Mutating a minibinder against a bacterial plasmid stabilization system protein

The target is a bacterial plasmid stabilization system protein: MVLMVSYTLLIKKQAKKALQSVPQPDKTRITEKIVLLGKNPDDTSLDIKKLKGEPYFRLRVGSWRIIFDRDDQVKIVSIEKIKPRGGAYK

The starting design is a minibinder of 64 residues: QDLSGLTAQEVTNLYVSQMEGIYRFGRRYGKSKAGRRMFRRMKNTATNLYLRLLDRALKAAEAQ

Computed backbone of the complex, before any changes:
Amino acid sequence: MVLMVSYTLLIKKQAKKALQSVPQPDKTRITEKIVLLGKNPDDTSLDIKKLKGEPYFRLRVGSWRIIFDRDDQVKIVSIEKIKPRGGAYK
Amino acid sequence: QDLSGLTAQEVTNLYVSQMEGIYRFGRRYGKSKAGRRMFRRMKNTATNLYLRLLDRALKAAEAQ
Repeated sequence: MVLMVSYTLLIKKQAKKALQSVPQPDKTRITEKIVLLGKNPDDTSLDIKKLKGEPYFRLRVGSWRIIFDRDDQVKIVSIEKIKPRGGAYK
Repeated sequence: QDLSGLTAQEVTNLYVSQMEGIYRFGRRYGKSKAGRRMFRRMKNTATNLYLRLLDRALKAAEAQ
């Protein structure tokens, strides 16, 4: 039985499309972290930073960045974008 | 039972439950090469199912 506060996880259309295109094993790694984020966005094992000058946060998973928003009053985590680190090898 | 009737939250809860069992398998059998390969395959299979069911649930909500 889960005793922790659990948020509702929403995944925006753009982020869902991006996630479906991510190759394994990164697809699984990202999915696990996103689900954990929805269970507890304050979990200290998650590599999270608030984006300066924007209302969003960044979760890092390997070479990927997950841009998300959280609403603590209604307990919603919304996954906005999933991006590789910009231009690192291309 | 037809899993296509689940809400997005129920699909997410199912994934969590499945992954807990898969990690239990991995702790018990994952030290061998074959066990590690099966562990990764189980995780990938559960993840693919999750994303398919989630997509279906979200599309059903949009169709009203």

All structures and mutation effects described here are computed predictions, not measurements.

The first step is Leu51→Val, in the binder's second helix, and the takeaway is that predicted binding deteriorates sharply. Leu51 rests against the target's Leu19 and Lys27, whereas the valine variant cannot be placed on the target with confidence. Valine is shorter and less suited to a helix, so it may fail to reach this nonpolar patch. Leu51 stays.

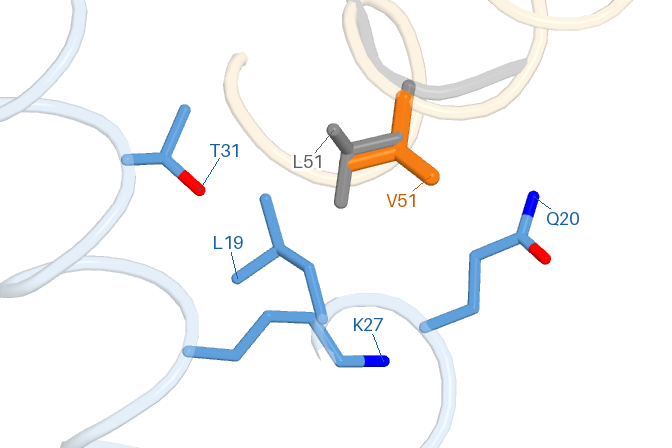
Leu51→Val overlaid on the earlier design's pose, with the old side chain gray, the new one orange, and target residues Leu19, Gln20, Lys27 and Thr31 blue. These views use one predicted model apiece and draw its polar contacts as dashes; the discussion ignores those that don't recur across predictions.

Next to the starting design, the Asn48→Glu variant is predicted to bind better. Asn48, in the second helix, only grazes the target's Gln24 and Lys27. Glutamate hydrogen-bonds to Gln24, lies against Lys27 and forms a salt bridge with it. Its extra length and negative charge seem well matched to that lysine, and Glu48 is carried forward.

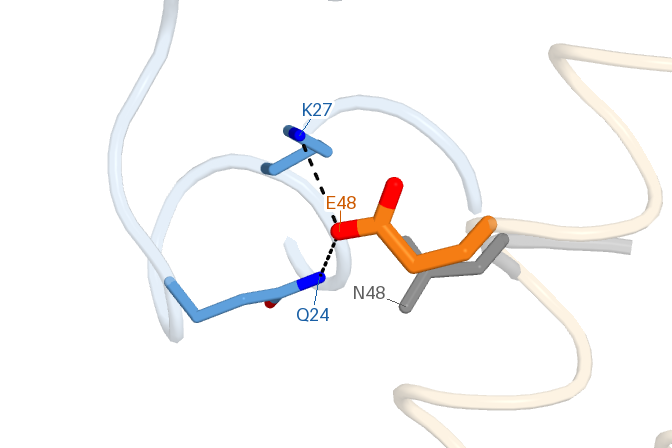
Asn48→Glu, with target residues Gln24 and Lys27.

Glu48→Gln renders the binder less potent in the prediction. Glutamine loses the salt bridge and the hydrogen bond, keeping only a faint contact with target Lys27, and binder Thr47 also stops resting on that lysine. Because the two side chains are nearly the same size, the comparison points to charge as glutamate's advantage over the amide. Glu48 is kept.

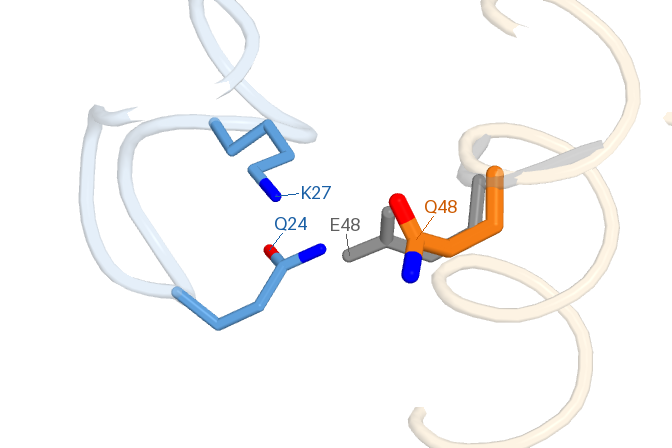
Glu48→Gln, with target residues Gln24 and Lys27.

For Tyr23→Pro, in the binder's first helix, the takeaway is that predicted binding deteriorates. Tyr23 lies against target Glu32 and hydrogen-bonds to it, while proline makes no lasting contact and may also disturb the helix. Elsewhere, binder Glu20 gains a salt bridge to target Lys39 and binder Glu62 meets target Lys13, but these apparently do not compensate. The mutation is dropped.

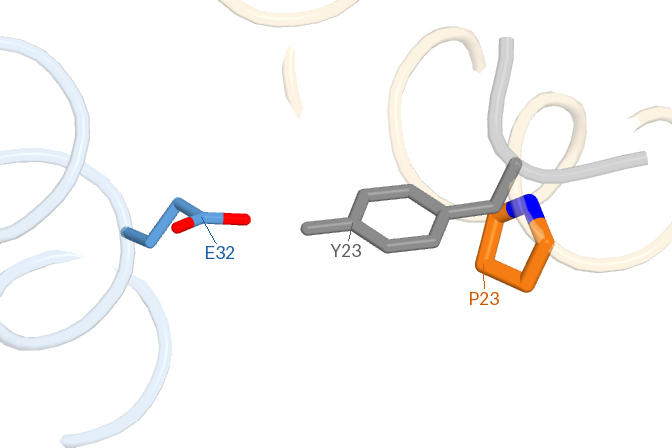
Tyr23→Pro, with target residue Glu32.

Next to the best design so far, the Tyr23→Trp variant is predicted to bind far worse. Tryptophan only brushes target Glu32, and packing is also lost between binder Thr12 and target Val35 and between binder Glu48 and target Lys27. The larger ring may shift the binder out of place. Together with the proline result, this suggests that the position depends on tyrosine's shape and hydrogen bond, and Tyr23 remains.

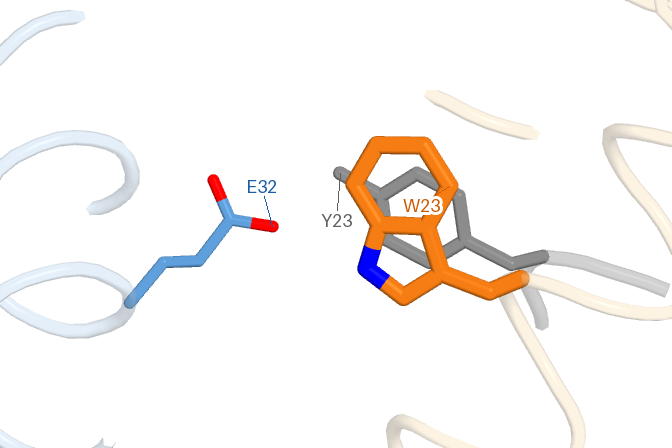
Tyr23→Trp, with target residue Glu32.

Leu58→Asp, toward the end of the second helix, is predicted to make the binder more potent. Leucine simply leans on target Lys16, whereas aspartate forms a salt bridge with it. Binder Asp55 stops packing against the same lysine, but the new charge pairing appears to be worth more than the lost packing. Asp58 joins Glu48 in the best design so far.

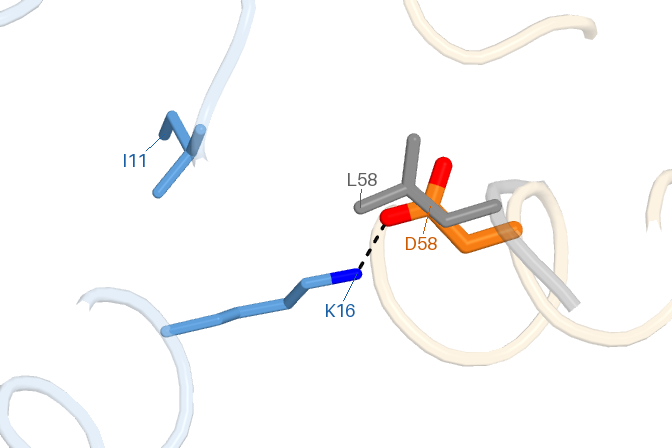
Leu58→Asp, with target residues Ile11 and Lys16.

The takeaway for Glu48→Trp is that predicted binding holds roughly steady. Tryptophan gives up glutamate's interactions with target Gln24 and Lys27 and finds no stable partner of its own. The contacts do not explain why this is tolerated when glutamine is not. The design now contains Asp58, which could make position 48 matter less, but no step tests that directly. Glu48 stays.

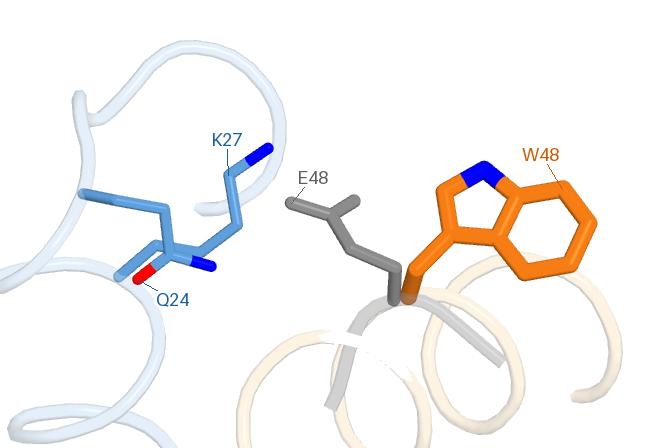
Glu48→Trp, with target residues Gln24 and Lys27.

Compared with the best design so far, the Tyr15→Arg variant is expected to bind far worse. Tyr15, in the first helix, covers the target's Thr31 and Val35. Arginine makes only glancing contact with them and with target Glu32, forming no salt bridge. A flexible, charged side chain is probably a poor substitute for a ring on this largely nonpolar surface, and Tyr15 is retained.

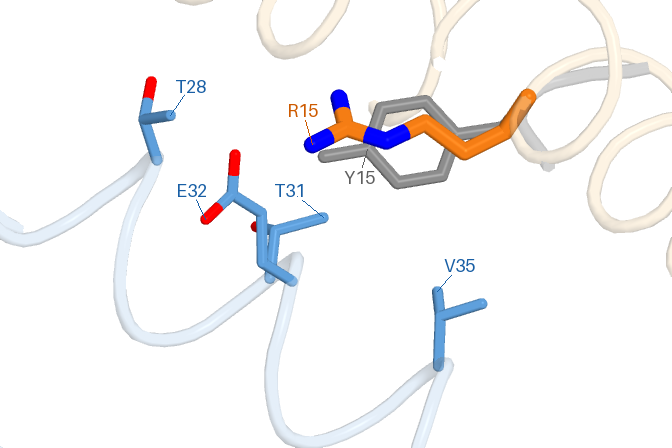
Tyr15→Arg, with target residues Thr28, Thr31, Glu32 and Val35.

Glu20→Leu leaves the binder's predicted potency about where it is. Neither side chain at this first-helix position keeps a consistent contact with the target, which likely explains why trading a charge for a hydrophobic group matters so little. The design keeps Glu20.

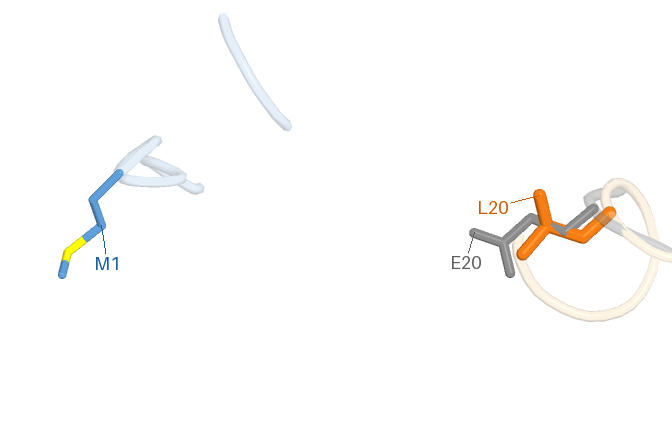
Glu20→Leu, with target residue Met1.

For Lys43→Leu, in the second helix, the takeaway is that modelled binding holds about steady. Lysine's salt bridge to target Glu32 disappears, and leucine only skims target Thr28. The bridge seems to contribute little, perhaps because binder Met19 and Tyr23 already engage Glu32. Leucine is not adopted.

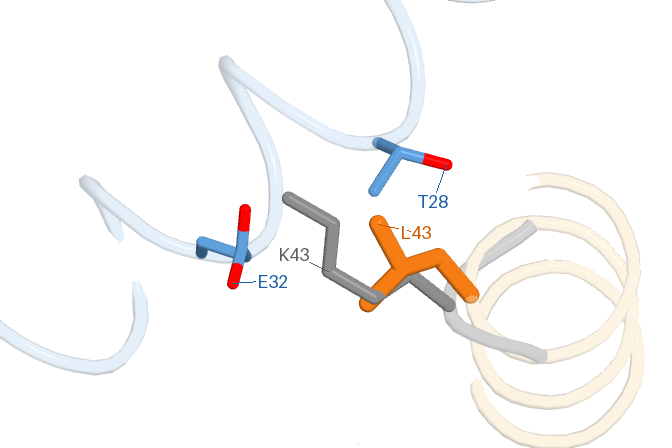
Lys43→Leu, with target residues Thr28 and Glu32.

Next to the best design so far, the Asp58→Lys variant is predicted to bind much worse. Aspartate pairs with target Lys16, and with the charge reversed no reliable binding arrangement emerges. Repulsion from Lys16, and possibly from the target's nearby Lys12 and Lys13, is a reasonable inference. It fits the order at this position, where negative aspartate leads neutral leucine and positive lysine fares very poorly. Asp58 stays.

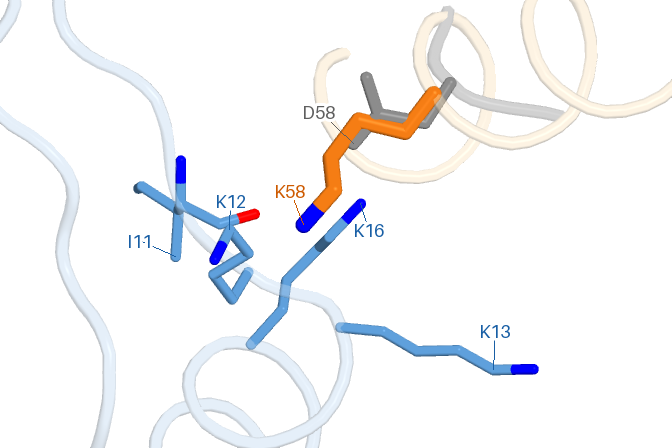
Asp58→Lys overlaid on the earlier design's pose, with target residues Ile11, Lys12, Lys13 and Lys16.

Asn44→Ser renders the binder neither clearly more nor clearly less potent in the prediction. The smaller serine still sits against target Gln24 but lacks asparagine's hydrogen bond to target Thr28. That bond looks dispensable, possibly because Thr47, a turn further along the binder's second helix, also bonds to Thr28. Asn44 is kept.

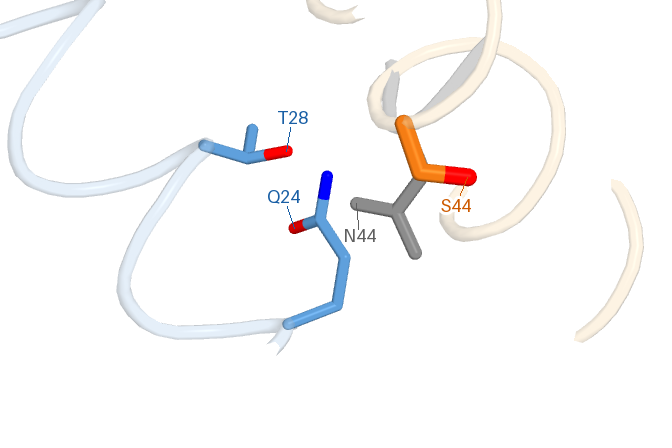
Asn44→Ser, with target residues Gln24 and Thr28.

The takeaway for Tyr15→Asn is that computed binding deteriorates severely. Without the ring that covers target Thr31 and Val35, the binder's position on the target becomes uncertain. Short, neutral asparagine and long, charged arginine both fare badly, which suggests that the shared problem is the loss of a broad nonpolar face. Tyr15 remains.

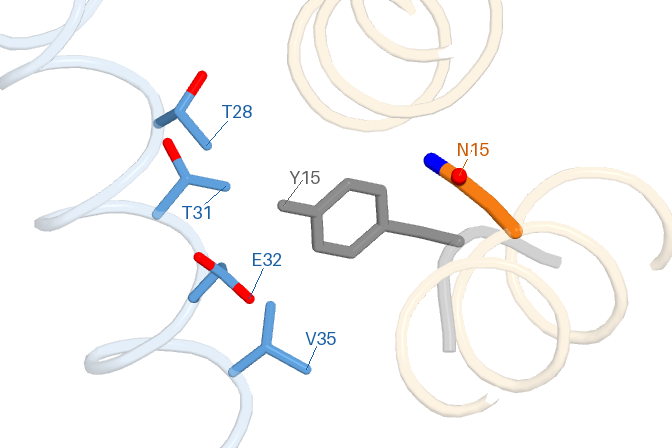
Tyr15→Asn overlaid on the earlier design's pose, with target residues Thr28, Thr31, Glu32 and Val35.

Set beside the best design so far, the Lys43→Arg variant is predicted to bind about equally well. Arginine preserves the salt bridge to target Glu32 and adds packing against target Thr28, with no evident benefit. Since lysine, leucine and arginine all perform similarly, this position seems to bear little of the load. Lys43 stays.

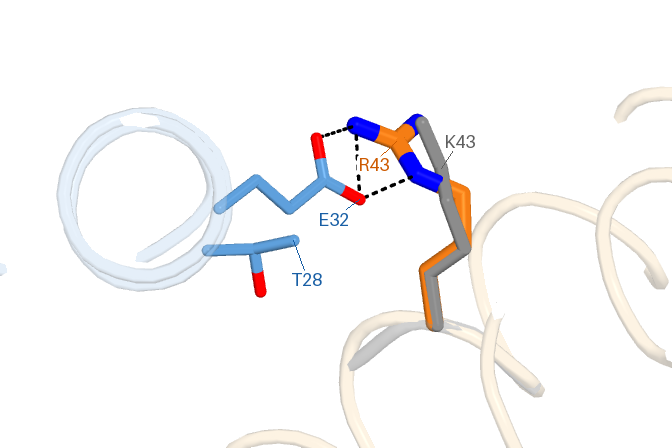
Lys43→Arg, with target residues Thr28 and Glu32.

Tyr50→Leu is predicted to render the binder less potent. From the second helix, Tyr50 presses on the target's Thr31 and Val35, the same patch that binder Tyr15 covers. Leucine scarcely reaches them, and binder Tyr23 also loses its packing against target Glu32. Hydrophobic character alone appears insufficient without the ring's reach and breadth, and the design keeps Tyr50.

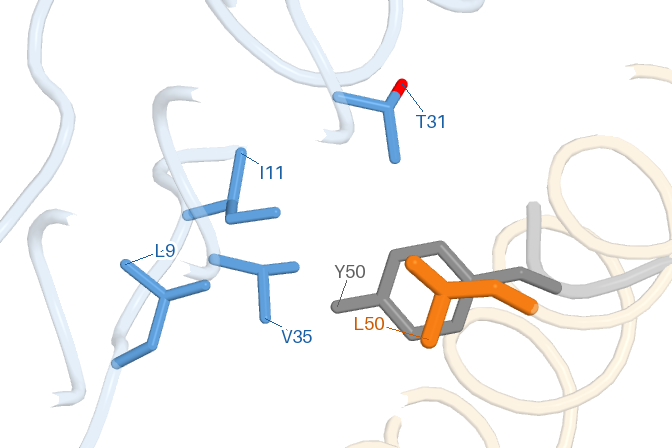
Tyr50→Leu, with target residues Leu9, Ile11, Thr31 and Val35.

For Tyr15→Phe, the takeaway is that predicted binding is essentially unchanged. Phenylalanine covers target Thr31 and Val35 as tyrosine does, and elsewhere binder Glu62 gains a salt bridge to target Lys13. Read alongside the arginine and asparagine variants, this suggests that the aromatic ring does the work and the hydroxyl is optional. Tyr15 is retained.

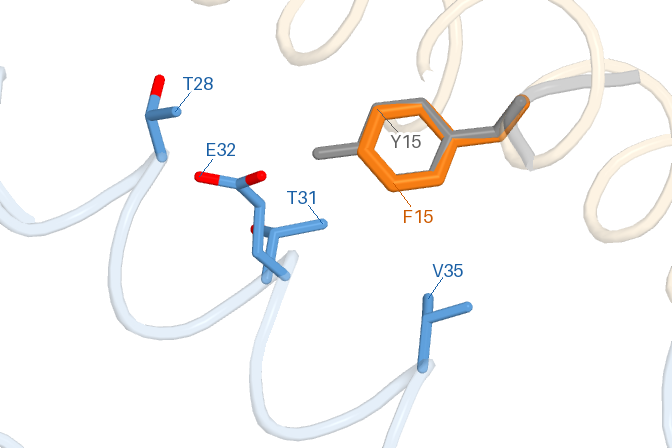
Tyr15→Phe, with target residues Thr28, Thr31, Glu32 and Val35.

Next to the best design so far, the Leu54→Tyr variant is predicted to bind better. Leu54, in the second helix, rests on Ile11 in a strand of the target. Tyrosine keeps that contact, extends to target Lys16, and hydrogen-bonds to the backbone of target Leu9 and Ile11. Binder Asp55 also regains its packing against Lys16. The gain plausibly comes from a ring that covers more surface while carrying a hydroxyl to the strand's available backbone groups. Tyr54 is carried forward.

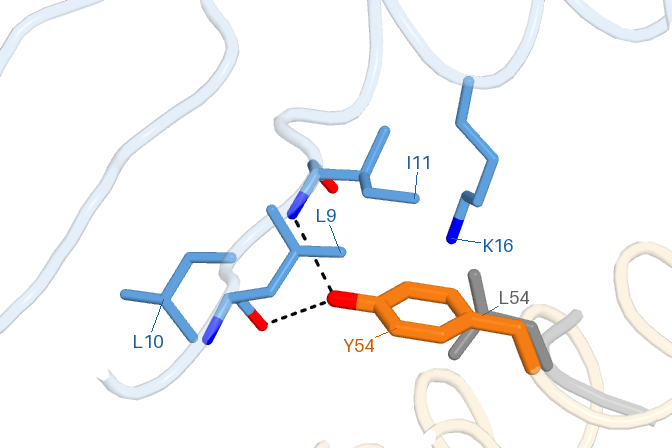
Leu54→Tyr, with target residues Leu9, Leu10, Ile11 and Lys16.

Gln9→Glu, early in the first helix, makes no clear difference to the binder's predicted potency. Gln9 touches target Thr8 and hydrogen-bonds to the backbone of target Leu9. Glutamate holds no steady contact, perhaps because its charged side chain cannot donate a hydrogen bond. The loss may be tolerated because binder Tyr54 already engages that strand. Gln9 stays.

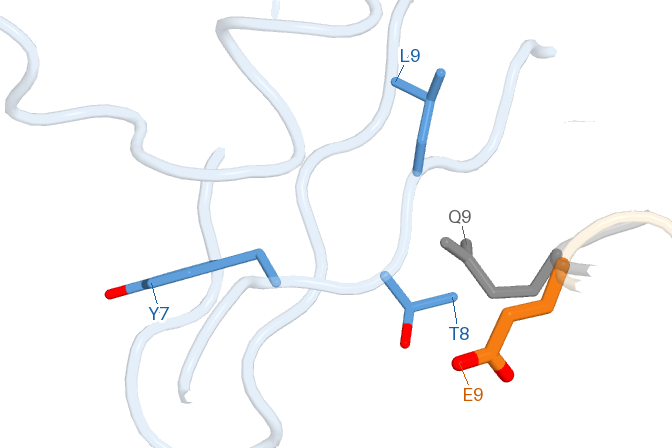
Gln9→Glu, with target residues Tyr7, Thr8 and Leu9.

The best design overall combines Asn48→Glu, Leu54→Tyr and Leu58→Asp. It is predicted to bind far better than the starting design, and its interface is modelled with confidence. Its sequence is: QDLSGLTAQEVTNLYVSQMEGIYRFGRRYGKSKAGRRMFRRMKNTATELYLRLYDRADKAAEAQ

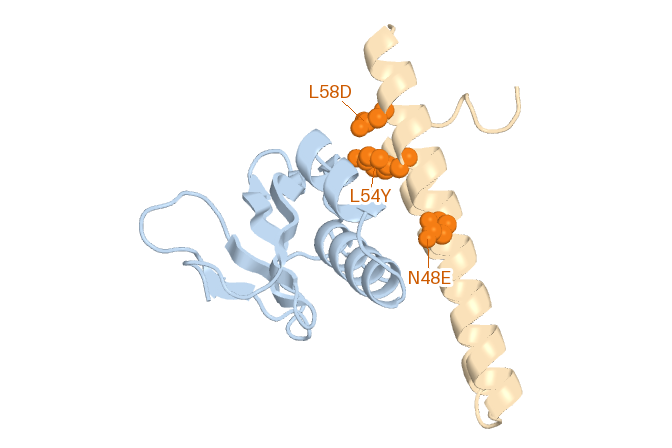
The whole final complex, with the target pale blue, the binder pale orange, and the changed side chains Glu48, Tyr54 and Asp58 as orange spheres.

Against this target, the predictions favor aromatic rings over the helical patch formed by its Thr31 and Val35: tyrosine or phenylalanine at binder position 15, and tyrosine at 50. They also favor binder Tyr23 against target Glu32, and binder Leu51 against target Leu19 and Lys27. At binder position 54, they prefer a tyrosine that both packs against the target's strand and bonds to its backbone.

Around that core, the predictions favor acidic side chains facing the target's lysines. The clearest case is binder Asp58, which joins Asp55 in pairing with target Lys16. Binder Glu48 opposite target Lys27 is preferred to asparagine or glutamine, although the tryptophan result shows that this pairing is not always needed. Binder positions 9, 20, 43 and 44 tolerate the mutations tried, even where a hydrogen bond or salt bridge is lost. The binder changes that the predictions count against are arginine or asparagine at 15, proline or tryptophan at 23, the smaller leucine at 50 and valine at 51, and a positive charge at 58.